Target, dihydroneopterin triphosphate diphosphatase: MSTEPRVGTALIITKNNRVLLMKRKSPHGEGTWSTPGGHLDFGESPEDCAVREAREEVGVQASDVKFRAITNDIFASTGKHYLTIWMETIRFSGEPTINALDEVAAIGWFDWSELPQPLFLPFQNLLAGKCYPLSKEP

Starting antibody Fv, numbered sequentially along each chain: VH: QVQLQQPGAELVKPGASVKLSCKASGYTFTSNAINWVKQRPGQGLEWIGNVFPRNGDTNYNEKFKNKATLTVDTSSSTAYMQLSSLTSDDSAFYYCVRNEGSKKAYWGQGTLVTVSA VL: EIVMTQAAPSVPVTPGESVSISCRSSKSLLLGFLGVFLNWFLQRPGQSPQLLIYRVSNRASGVPDRFSGSGSETAFTLRTSRVEAEDVGVYYCMQIILSFATFGSGTKLELK

A model of the two together, with the target as the first chain:
């Protein structure tokens, strides 16, 4: 049995000081809210993964994607361990829609002070500053 | 212009329930949460909870979880708070509040609830 | 749960005096890379609260430049220079993190 950490990406898309979030439908984090994201495929860059997952899940074409942070996410209930590469952009085209009906239960734009609950664990870790680099400078 | 309209007063009896309204105008009602705040006369502000008009999701201050029920009617752009099992401790002003990110806050004028036998 | 404490229930002042009002939180109000989420409100007699300062140090629109805010992750100060009669009222700090809000107990600014 492999004990390797898995790698995923998450894409922070902002517009007018709001973040695009989706409600997860899969067994992993079902019913929790996070950005679009998913597994990093073999040979895929984090930028390409973030763009692909955003298109597949919420139907937007993101561009100018930049690195934000890495969270070390240990899911006690499932025993899973992920490194999540957080990417960000303010540039995208298309209207957000539920594009992967088997993965996304809902979507929306949310103010950072009024996020929906509950949040997916990696997103909780990011917002708690439990991330790399460890600097807290805004 | 953003406005949150609340009735001025409600007189209710102990043990009863009351449903307070907050009618929003001047913005897309589903774009922001509606928060509710309690203030007893001469006292401080207490956050009760909020409701997201898009889907009806709520968050409650634990102190008020069994006292207040927050709902919305998107067809009339109105948020509601029902207060149950009223006692004199529930006599207060109740405000609805819409935040626009961090930069702005829009307050209703408040409804004075008086619980009296 | 985050508890917001304003140790001074009132502060008497003379017109033209500078005054500071303190607020402390029981937990850090830092929201990751987004910064610190602490606001200040003024409630004048008979009125709804008015936003003065958002995110520690930013004045809301229309707020005079004699008001300023500062602070760290858990300790915050609202300052007003050259107090005027219109500044009378109760000042509340407020945190709002992850859609949960908590007000401080309030500090009443009174003219002597």
């Amino acid at each position: 049995m492999s004990t390797e950490p898995r790698v995923g990406t998450a894409l922070i898309i902002t517009k007018n000081n709001r973040v695009l979030l989706m409600k997860r439908k899969s067994p992993h984090g079902e019913g929790t809210w996070s950005t679009p994201g998913g597994h990093l495929d073999f040979g895929e860059s984090p930028e390409d993964c973030a763009v692909r997952e955003a298109r597949e899940e919420v139907g937007v074409q993101a561009s100018d994607v930049k690195f934000r942070a890495i969270t070390n996410d240990i899911f006690a209930s499932t025993g899973k361990h992920y490194l999540t590469i957080w990417m960000e952009t303010i540039r995208f085209s298309g209207e957000p829609t539920i594009n992967a009906l088997d993965e996304v239960a809902a979507i929306g734009w949310f103010d950072w002070s009024e996020l929906p609950q509950p949040l997916f664990l990696p997103f909780q870790n990011l917002l708690a500053g439990k991330c790399y680099p460890l600097s807290k400078e805004p | 212009q953003v406005q949150l309209q609340q009735p001025g007063a409600e007189l209710v009896k102990p043990g009863a329930s009351v449903k307070l309204s907050c009618k929003a105008s001047g913005y897309t009602f589903t774009s922001n949460a509606i928060n509710w705040v309690k203030q007893r006369p001469g006292q401080g502000l207490e956050w009760i909870g909020n409701v997201f008009p898009r889907n009806g999701d709520t968050n409650y201050n634990e102190k008020f979880k069994n006292k207040a029920t927050l709902t919305v009617d998107t067809s009339s752009s109105t948020a509601y708070m029902q207060l149950s099992s009223l006692t004199s401790d529930d006599s207060a002003f109740y405000y609805c509040v819409r935040n626009e990110g961090s930069k702005k806050a829009y307050w209703g004028q408040g409804t004075l609830v008086t619980v009296s036998a | 749960e985050i508890v917001m404490t304003q140790a001074a229930p009132s502060v008497p002042v003379t017109p033209g005096e500078s005054v500071s009002i303190s607020c402390r939180s029981s937990k850090s109000l830092l929201l990751g890379f987004l910064g610190v989420f602490l606001n200040w409100f003024l409630q004048r007699p008979g009125q709804s609260p008015q936003l003065l300062i958002y995110r520690v140090s930013n004045r809301a629109s229309g707020v005079p430049d004699r008001f300023s805010g500062s602070g760290s992750e858990t300790a915050f100060t609202l300052r007003t220079s050259r107090v005027e009669a219109e500044d009378v009222g109760v000042y509340y700090c407020m945190q709002i993190i992850l859609s949960f809000a908590t007000f401080g107990s309030g500090t009443k600014l009174e003219l002597k």

All structures and effects on binding described here were computed, and none has been tested experimentally.

The first mutant was VH p.Asn35Lys/p.Lys103Gln. VH Asn35 had hydrogen-bonded to Glu114, and VH Lys103 had grazed Asn17 (residues without a VH or VL label belong to the target). Modeling the pair suggested poorer binding than the starting template. VH Lys35 formed a salt bridge with Glu114 and VH Gln103 made no steady contact, while the hydrogen bonds from VH Asn99 to Glu114 and VH Gly101 to Asp111 disappeared. The longer lysine may have disturbed its neighbors' polar network.

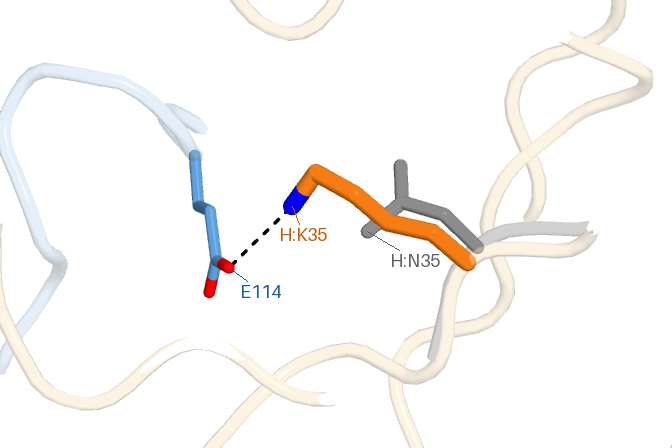
VH p.Asn35Lys beside Glu114, with the old side chain in gray, the new one in orange and target residues in blue. Each close-up shows one of several predicted models, with close polar atoms joined by dashes; only those that persist from model to model count as bonds in the text.

Next came VH p.Asn32Tyr/p.Ala105Ser with VL p.Ala101Lys. VH Asn32 had hydrogen-bonded to Arg18, and neither alanine had a steady contact. What the combination did, in the model, was boost binding, and it became the template. VH Tyr32 lay against Arg18, VH Ser105 stayed off the target, and VL Lys101 formed a salt bridge with Glu114. VL Leu98 also gained packing on Leu119. Pairing with the acidic Glu114 from a previously unused position plausibly helped, though no substitution was isolated.

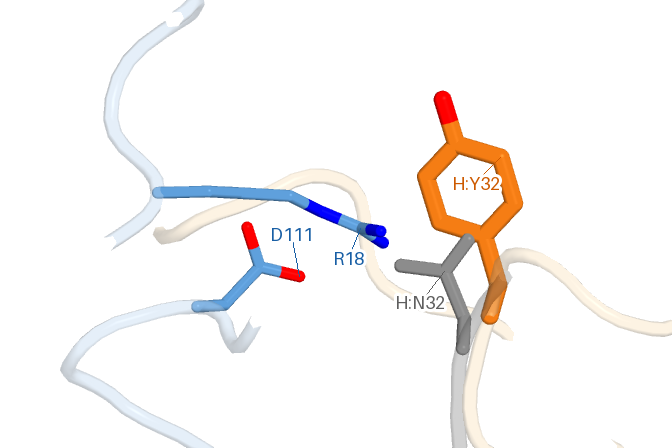
VH p.Asn32Tyr with Arg18 and Asp111.

VH p.Gly101Tyr was combined with VL p.Ile96Leu. The glycine had lightly touched Asn17, Asp111 and Ser113, and the isoleucine had rested on Ser113. Versus the template, this mutant was predicted to be the weaker binder. VH Tyr101 packed on Asn17 and bonded to Asp111 through its backbone, and VL Leu96 still met Ser113. However, VL Phe33 lost Trp112, VL Leu34 lost Leu127 and VL Leu98 lost Leu119. The new contacts apparently did not repay that hydrophobic packing.

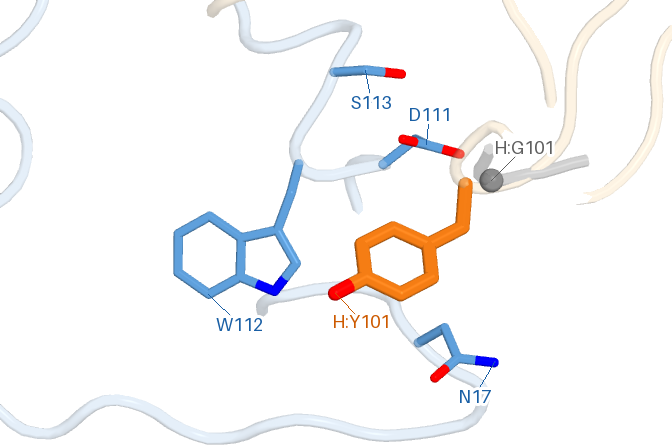
VH p.Gly101Tyr with Asn17, Asp111, Trp112 and Ser113.

In VH p.Phe52Trp with VL p.Ser99Arg, both original residues had packed on Glu114, the phenylalanine also on Phe110. On evaluation, this mutant was expected to bind far more weakly than the template. No reliable pose emerged, so there were no contacts to interpret. Two larger side chains may have crowded Glu114, but that remained a guess.

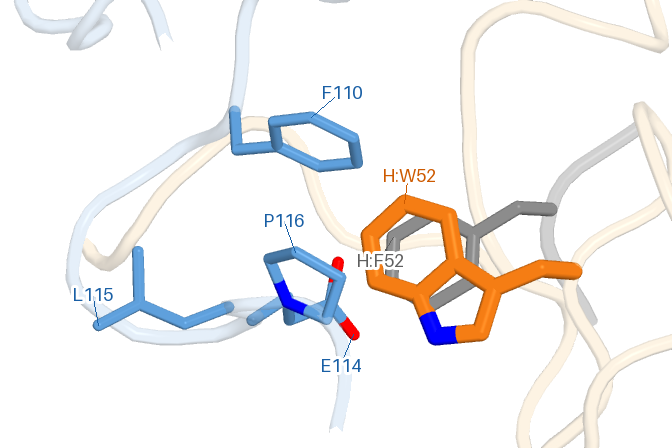
VH p.Phe52Trp with Phe110, Glu114, Leu115 and Pro116.

VL p.Gly32Ser/p.Leu34Gly/p.Leu98Val altered three residues that met Leu127. VL Gly32 had bonded to it backbone to backbone, VL Leu34 had also covered Trp112, and VL Leu98 had also reached Gln117 and Leu119. The mutant's predicted binding fell far short of the template's. VL Ser32 had no steady contact, VL Gly34 only brushed Trp112, and VL Val98 kept Gln117 and Leu127 but not Leu119. Losing both the backbone bond and the leucine's cover over Trp112 probably loosened the grip of CDR-L1.

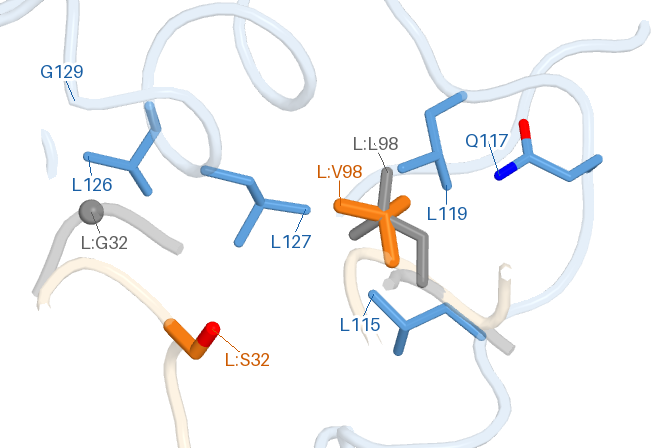
VL p.Leu98Val/p.Gly32Ser with Leu115, Gln117, Leu119, Leu126, Leu127 and Gly129.

VH p.Phe52Ile/p.Gly101His replaced the ring on Phe110 and Glu114, and the glycine near Asn17, Asp111 and Ser113. The calculations pointed to poorer binding. VH Ile52 packed on Phe110 and Pro116 but left Glu114. VH His101 spread over Asn16, Asn17 and Arg18, with hydrogen bonds to Asn16 and Asp111. These additions did not explain the decline, though a branched side chain may have been a poor stand-in for the flat ring.

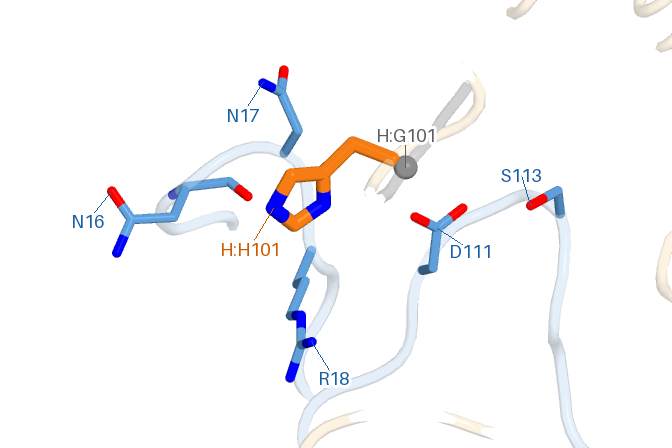
VH p.Gly101His with Asn16, Asn17, Arg18, Asp111 and Ser113.

Another mutant joined VH p.Phe52Arg to VL p.Leu34Met/p.Ser99Leu. VH Phe52 had lain on Phe110 and Glu114, VL Leu34 on Trp112 and Leu127, and VL Ser99 on Glu114. The predicted effect was a sharp drop in binding. VH Arg52 kept Phe110 and bonded to the Glu114 backbone, VL Met34 held only Trp112, and VL Leu99 packed on Glu114. The VL Lys101 salt bridge vanished, as did CDR-L3 packing on Gln117 and Leu119. A disrupted arrangement around Glu114 was a likely cause.

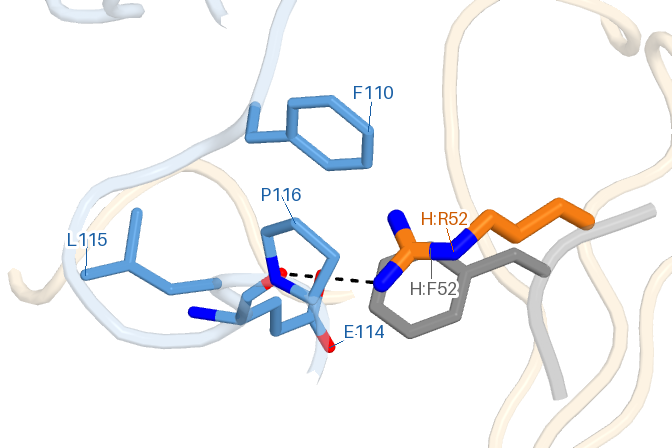
VH p.Phe52Arg with Phe110, Glu114, Leu115 and Pro116.

VH p.Gly101Ile with VL p.Ile96Ala changed two neighbors of Ser113, which the glycine had skimmed and the isoleucine had packed against. Compared with the template, this was probably the weaker binder in the model. VH Ile101 took over the packing on Ser113, and VL Ala96 hardly reached it. The same VL contacts with Trp112, Leu127 and Leu119 were lost as in the earlier mutant at these two positions, suggesting that changes here shifted how VL sat.

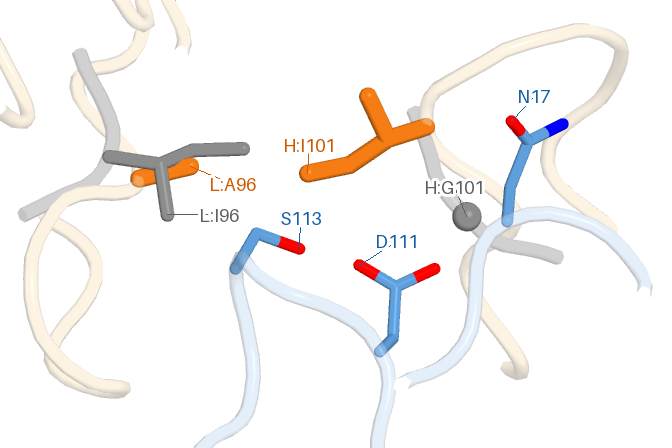
VH p.Gly101Ile and VL p.Ile96Ala with Asn17, Asp111 and Ser113.

VH p.Asn55Phe and VL p.Ile97Thr replaced two residues with no steady target contact. This mutant was computed to bind more strongly than the template, and it took over that role. VH Phe55 settled against Trp33, Ala106, Ile107 and Phe110, while VL Thr97 stayed off the target. VH Asp57 gained a hydrogen bond to Trp33, and VH Phe52 reached Leu115. Covering an unused hydrophobic patch with an aromatic ring was the likeliest explanation, although the two substitutions were not separated.

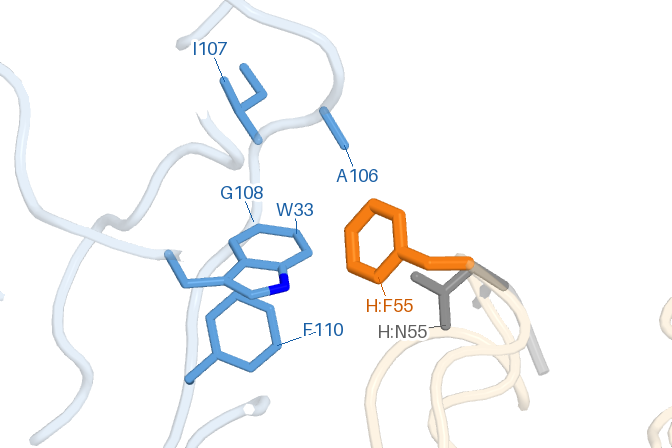
VH p.Asn55Phe with Trp33, Ala106, Ile107, Gly108 and Phe110.

VH p.Phe52Leu/p.Glu100Ile was then paired with VL p.Leu34Thr. VH Phe52 had by now spanned Phe110, Glu114, Leu115 and Pro116, VH Glu100 had grazed Asp111, and VL Leu34 had bridged Trp112 and Leu127. In predicted binding, the mutant underperformed the template by a wide margin. VH Leu52 lost Leu115, VH Ile100 only brushed Glu114, and VL Thr34 lost Leu127. VH Phe55 also left Phe110, and VH Asp57 lost its bonds to Lys23 and Trp33. The phenylalanine at VH 52 may have been bracing the rest of CDR-H2.

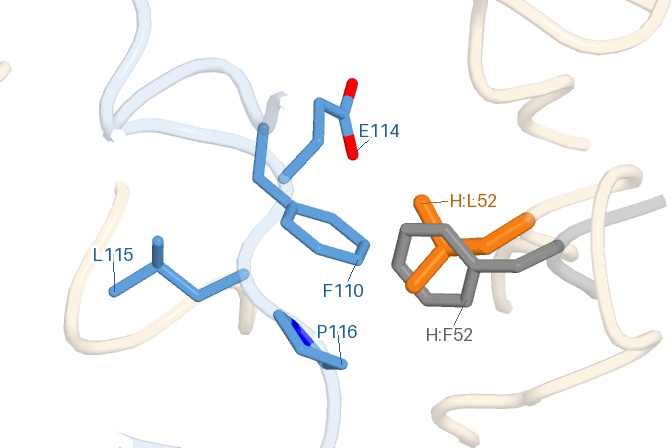
VH p.Phe52Leu with Phe110, Glu114, Leu115 and Pro116.

In VL p.Leu98Ser/p.Lys101Arg, the leucine had packed on Leu127 and bonded through its backbone to Leu115 and Gln117, and the lysine had paired with Glu114. Modeling suggested essentially unchanged binding, and the template was kept. VL Ser98 retained only the Leu115 bond. VL Arg101 preserved the salt bridge and added a hydrogen bond to the Ser113 backbone, perhaps offsetting the lost packing.

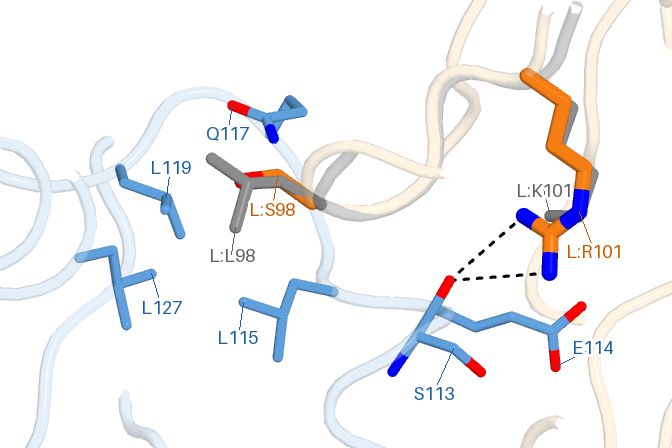
VL p.Leu98Ser/p.Lys101Arg with Ser113, Glu114, Leu115, Gln117, Leu119 and Leu127.

VH p.Ala33Thr/p.Phe52Arg was tried with VL p.Phe37Val. VH Ala33 had just touched Glu114, VH Phe52 had covered Phe110 and Glu114 to Pro116, and VL Phe37 had lain on Trp112 and Ser113. What these substitutions did, by prediction, was greatly reduce binding. VH Thr33 packed on Glu114, VH Arg52 lost Leu115, and VL Val37 made no steady contact. VH Asp57 again lost both partners, and VL Gly32 its bond to Leu127. Removing an aromatic ring from each chain probably loosened both sides of the interface.

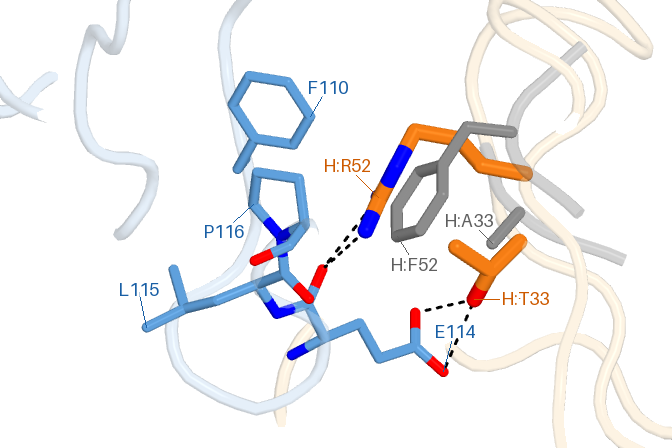
VH p.Phe52Arg/p.Ala33Thr with Phe110, Glu114, Leu115 and Pro116.

VH p.Gly101Asp accompanied VL p.Gly32Arg/p.Leu34Met. The glycines had made backbone bonds to Asp111 and Leu127, respectively, and VL Leu34 had packed on Trp112 and Leu127. Versus the template, this mutant was predicted to be about as good, and it was not carried forward. VH Asp101 kept the backbone bond and formed a salt bridge with Arg18, but sat near the like charge of Asp111. VL Arg32 bonded to the Ser135 backbone instead of Leu127, and VL Met34 held only Trp112. Gains and losses seemed to cancel.

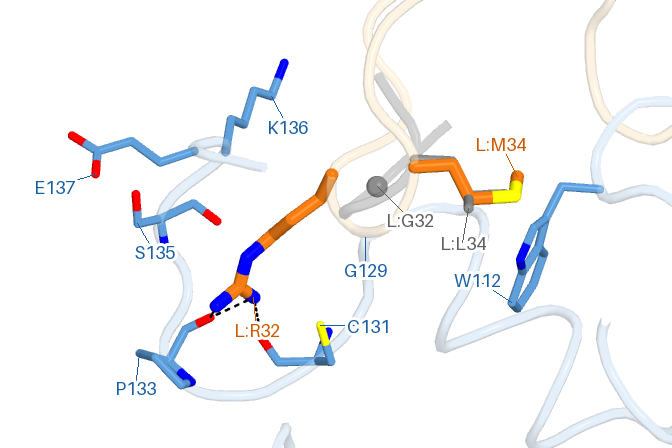
VL p.Gly32Arg/p.Leu34Met with Trp112, Gly129, Cys131, Pro133, Ser135, Lys136 and Glu137.

VH p.Ser31Gly/p.Ala33Leu changed a serine whose backbone had bonded to Arg18 and an alanine at the edge of Glu114. When evaluated, the mutant was expected to bind more weakly than the template. VH Gly31 kept the bond, which needed no side chain. VH Leu33 packed on Glu114, while VH Phe52 lost Glu114 and Leu115, so the leucine may have displaced a more useful neighbor.

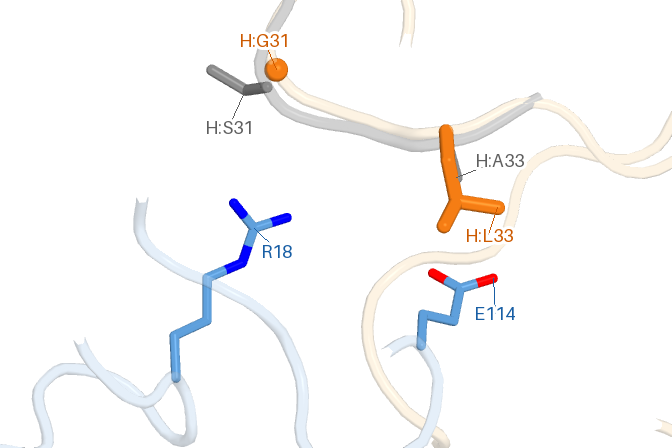
VH p.Ser31Gly/p.Ala33Leu with Arg18 and Glu114.

VH p.Ile34Met was combined with VL p.Leu98Val. The isoleucine had no steady contact, while the leucine had met Leu115, Gln117 and Leu127. The mutant's modeled binding outperformed the template's, and both substitutions were kept. VH Met34 stayed off the target. VL Val98 bonded backbone to backbone with Glu114 and Leu115 and packed on Leu115 and Leu127, and VL Ser99 moved from Glu114 to Gln117. The shorter side chain may have let CDR-L3 sit closer. Its earlier failure, then, probably owed more to the accompanying CDR-L1 substitutions, although the template had also changed.

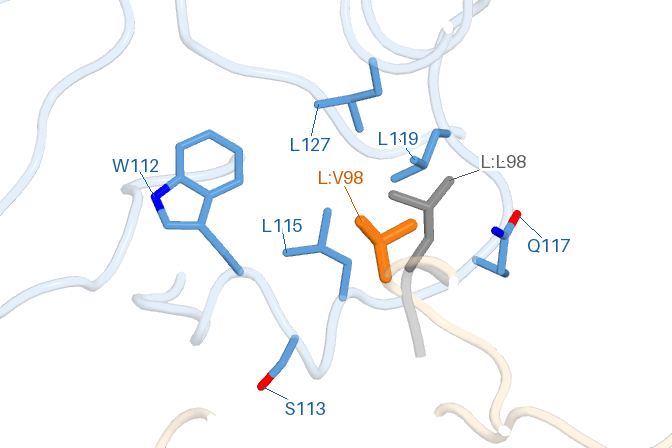
VL p.Leu98Val with Trp112, Ser113, Leu115, Gln117, Leu119 and Leu127.

This mutant was the best overall, with a confidently modeled interface and far better predicted binding than the start. It carried VH p.Asn32Tyr/p.Ile34Met/p.Asn55Phe/p.Ala105Ser and VL p.Ile97Thr/p.Leu98Val/p.Ala101Lys.

Final sequence: VH: QVQLQQPGAELVKPGASVKLSCKASGYTFTSYAMNWVKQRPGQGLEWIGNVFPRFGDTNYNEKFKNKATLTVDTSSSTAYMQLSSLTSDDSAFYYCVRNEGSKKSYWGQGTLVTVSA VL: EIVMTQAAPSVPVTPGESVSISCRSSKSLLLGFLGVFLNWFLQRPGQSPQLLIYRVSNRASGVPDRFSGSGSETAFTLRTSRVEAEDVGVYYCMQITVSFKTFGSGTKLELK

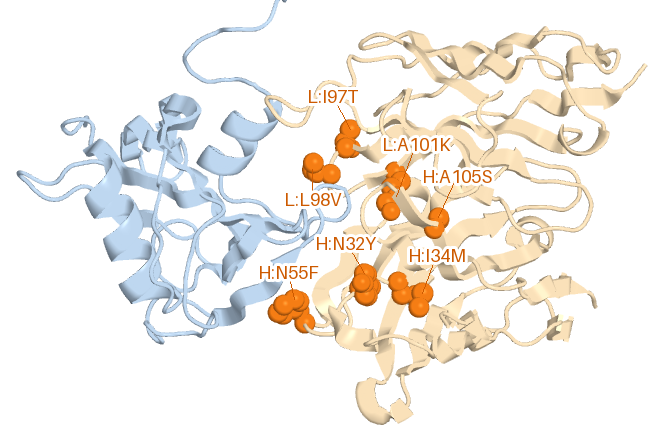
The final complex, with the target in pale blue, the binder in pale orange and side chains that differ from the start as orange spheres.

The predictions favored a polar center around Glu114, with hydrogen bonds from VH Asn35 and Asn99 and a positive side chain at VL 101. On one flank, they favored phenylalanines at VH 52 and 55 over the surface around Trp33, Phe110 and Pro116, with VH Asp57 pairing with Lys23. On the other, VL Phe33, Leu34 and Phe37 supplied hydrophobic cover around Trp112, Leu126 and Leu127. Backbone bonds from VH Ser31, VH Gly101, VL Gly32 and a compact VL Val98 completed the fit.

Although substitutions were never tested singly, every mutant that replaced VH Phe52 had lower predicted binding. So did those with bulky side chains at VH 101, larger ones at VH 33, VH 35 or VL 99, or smaller ones at VL 34 or 37. Overall, the models favored reaching unused surface from free positions and disfavored new contacts that displaced existing ones.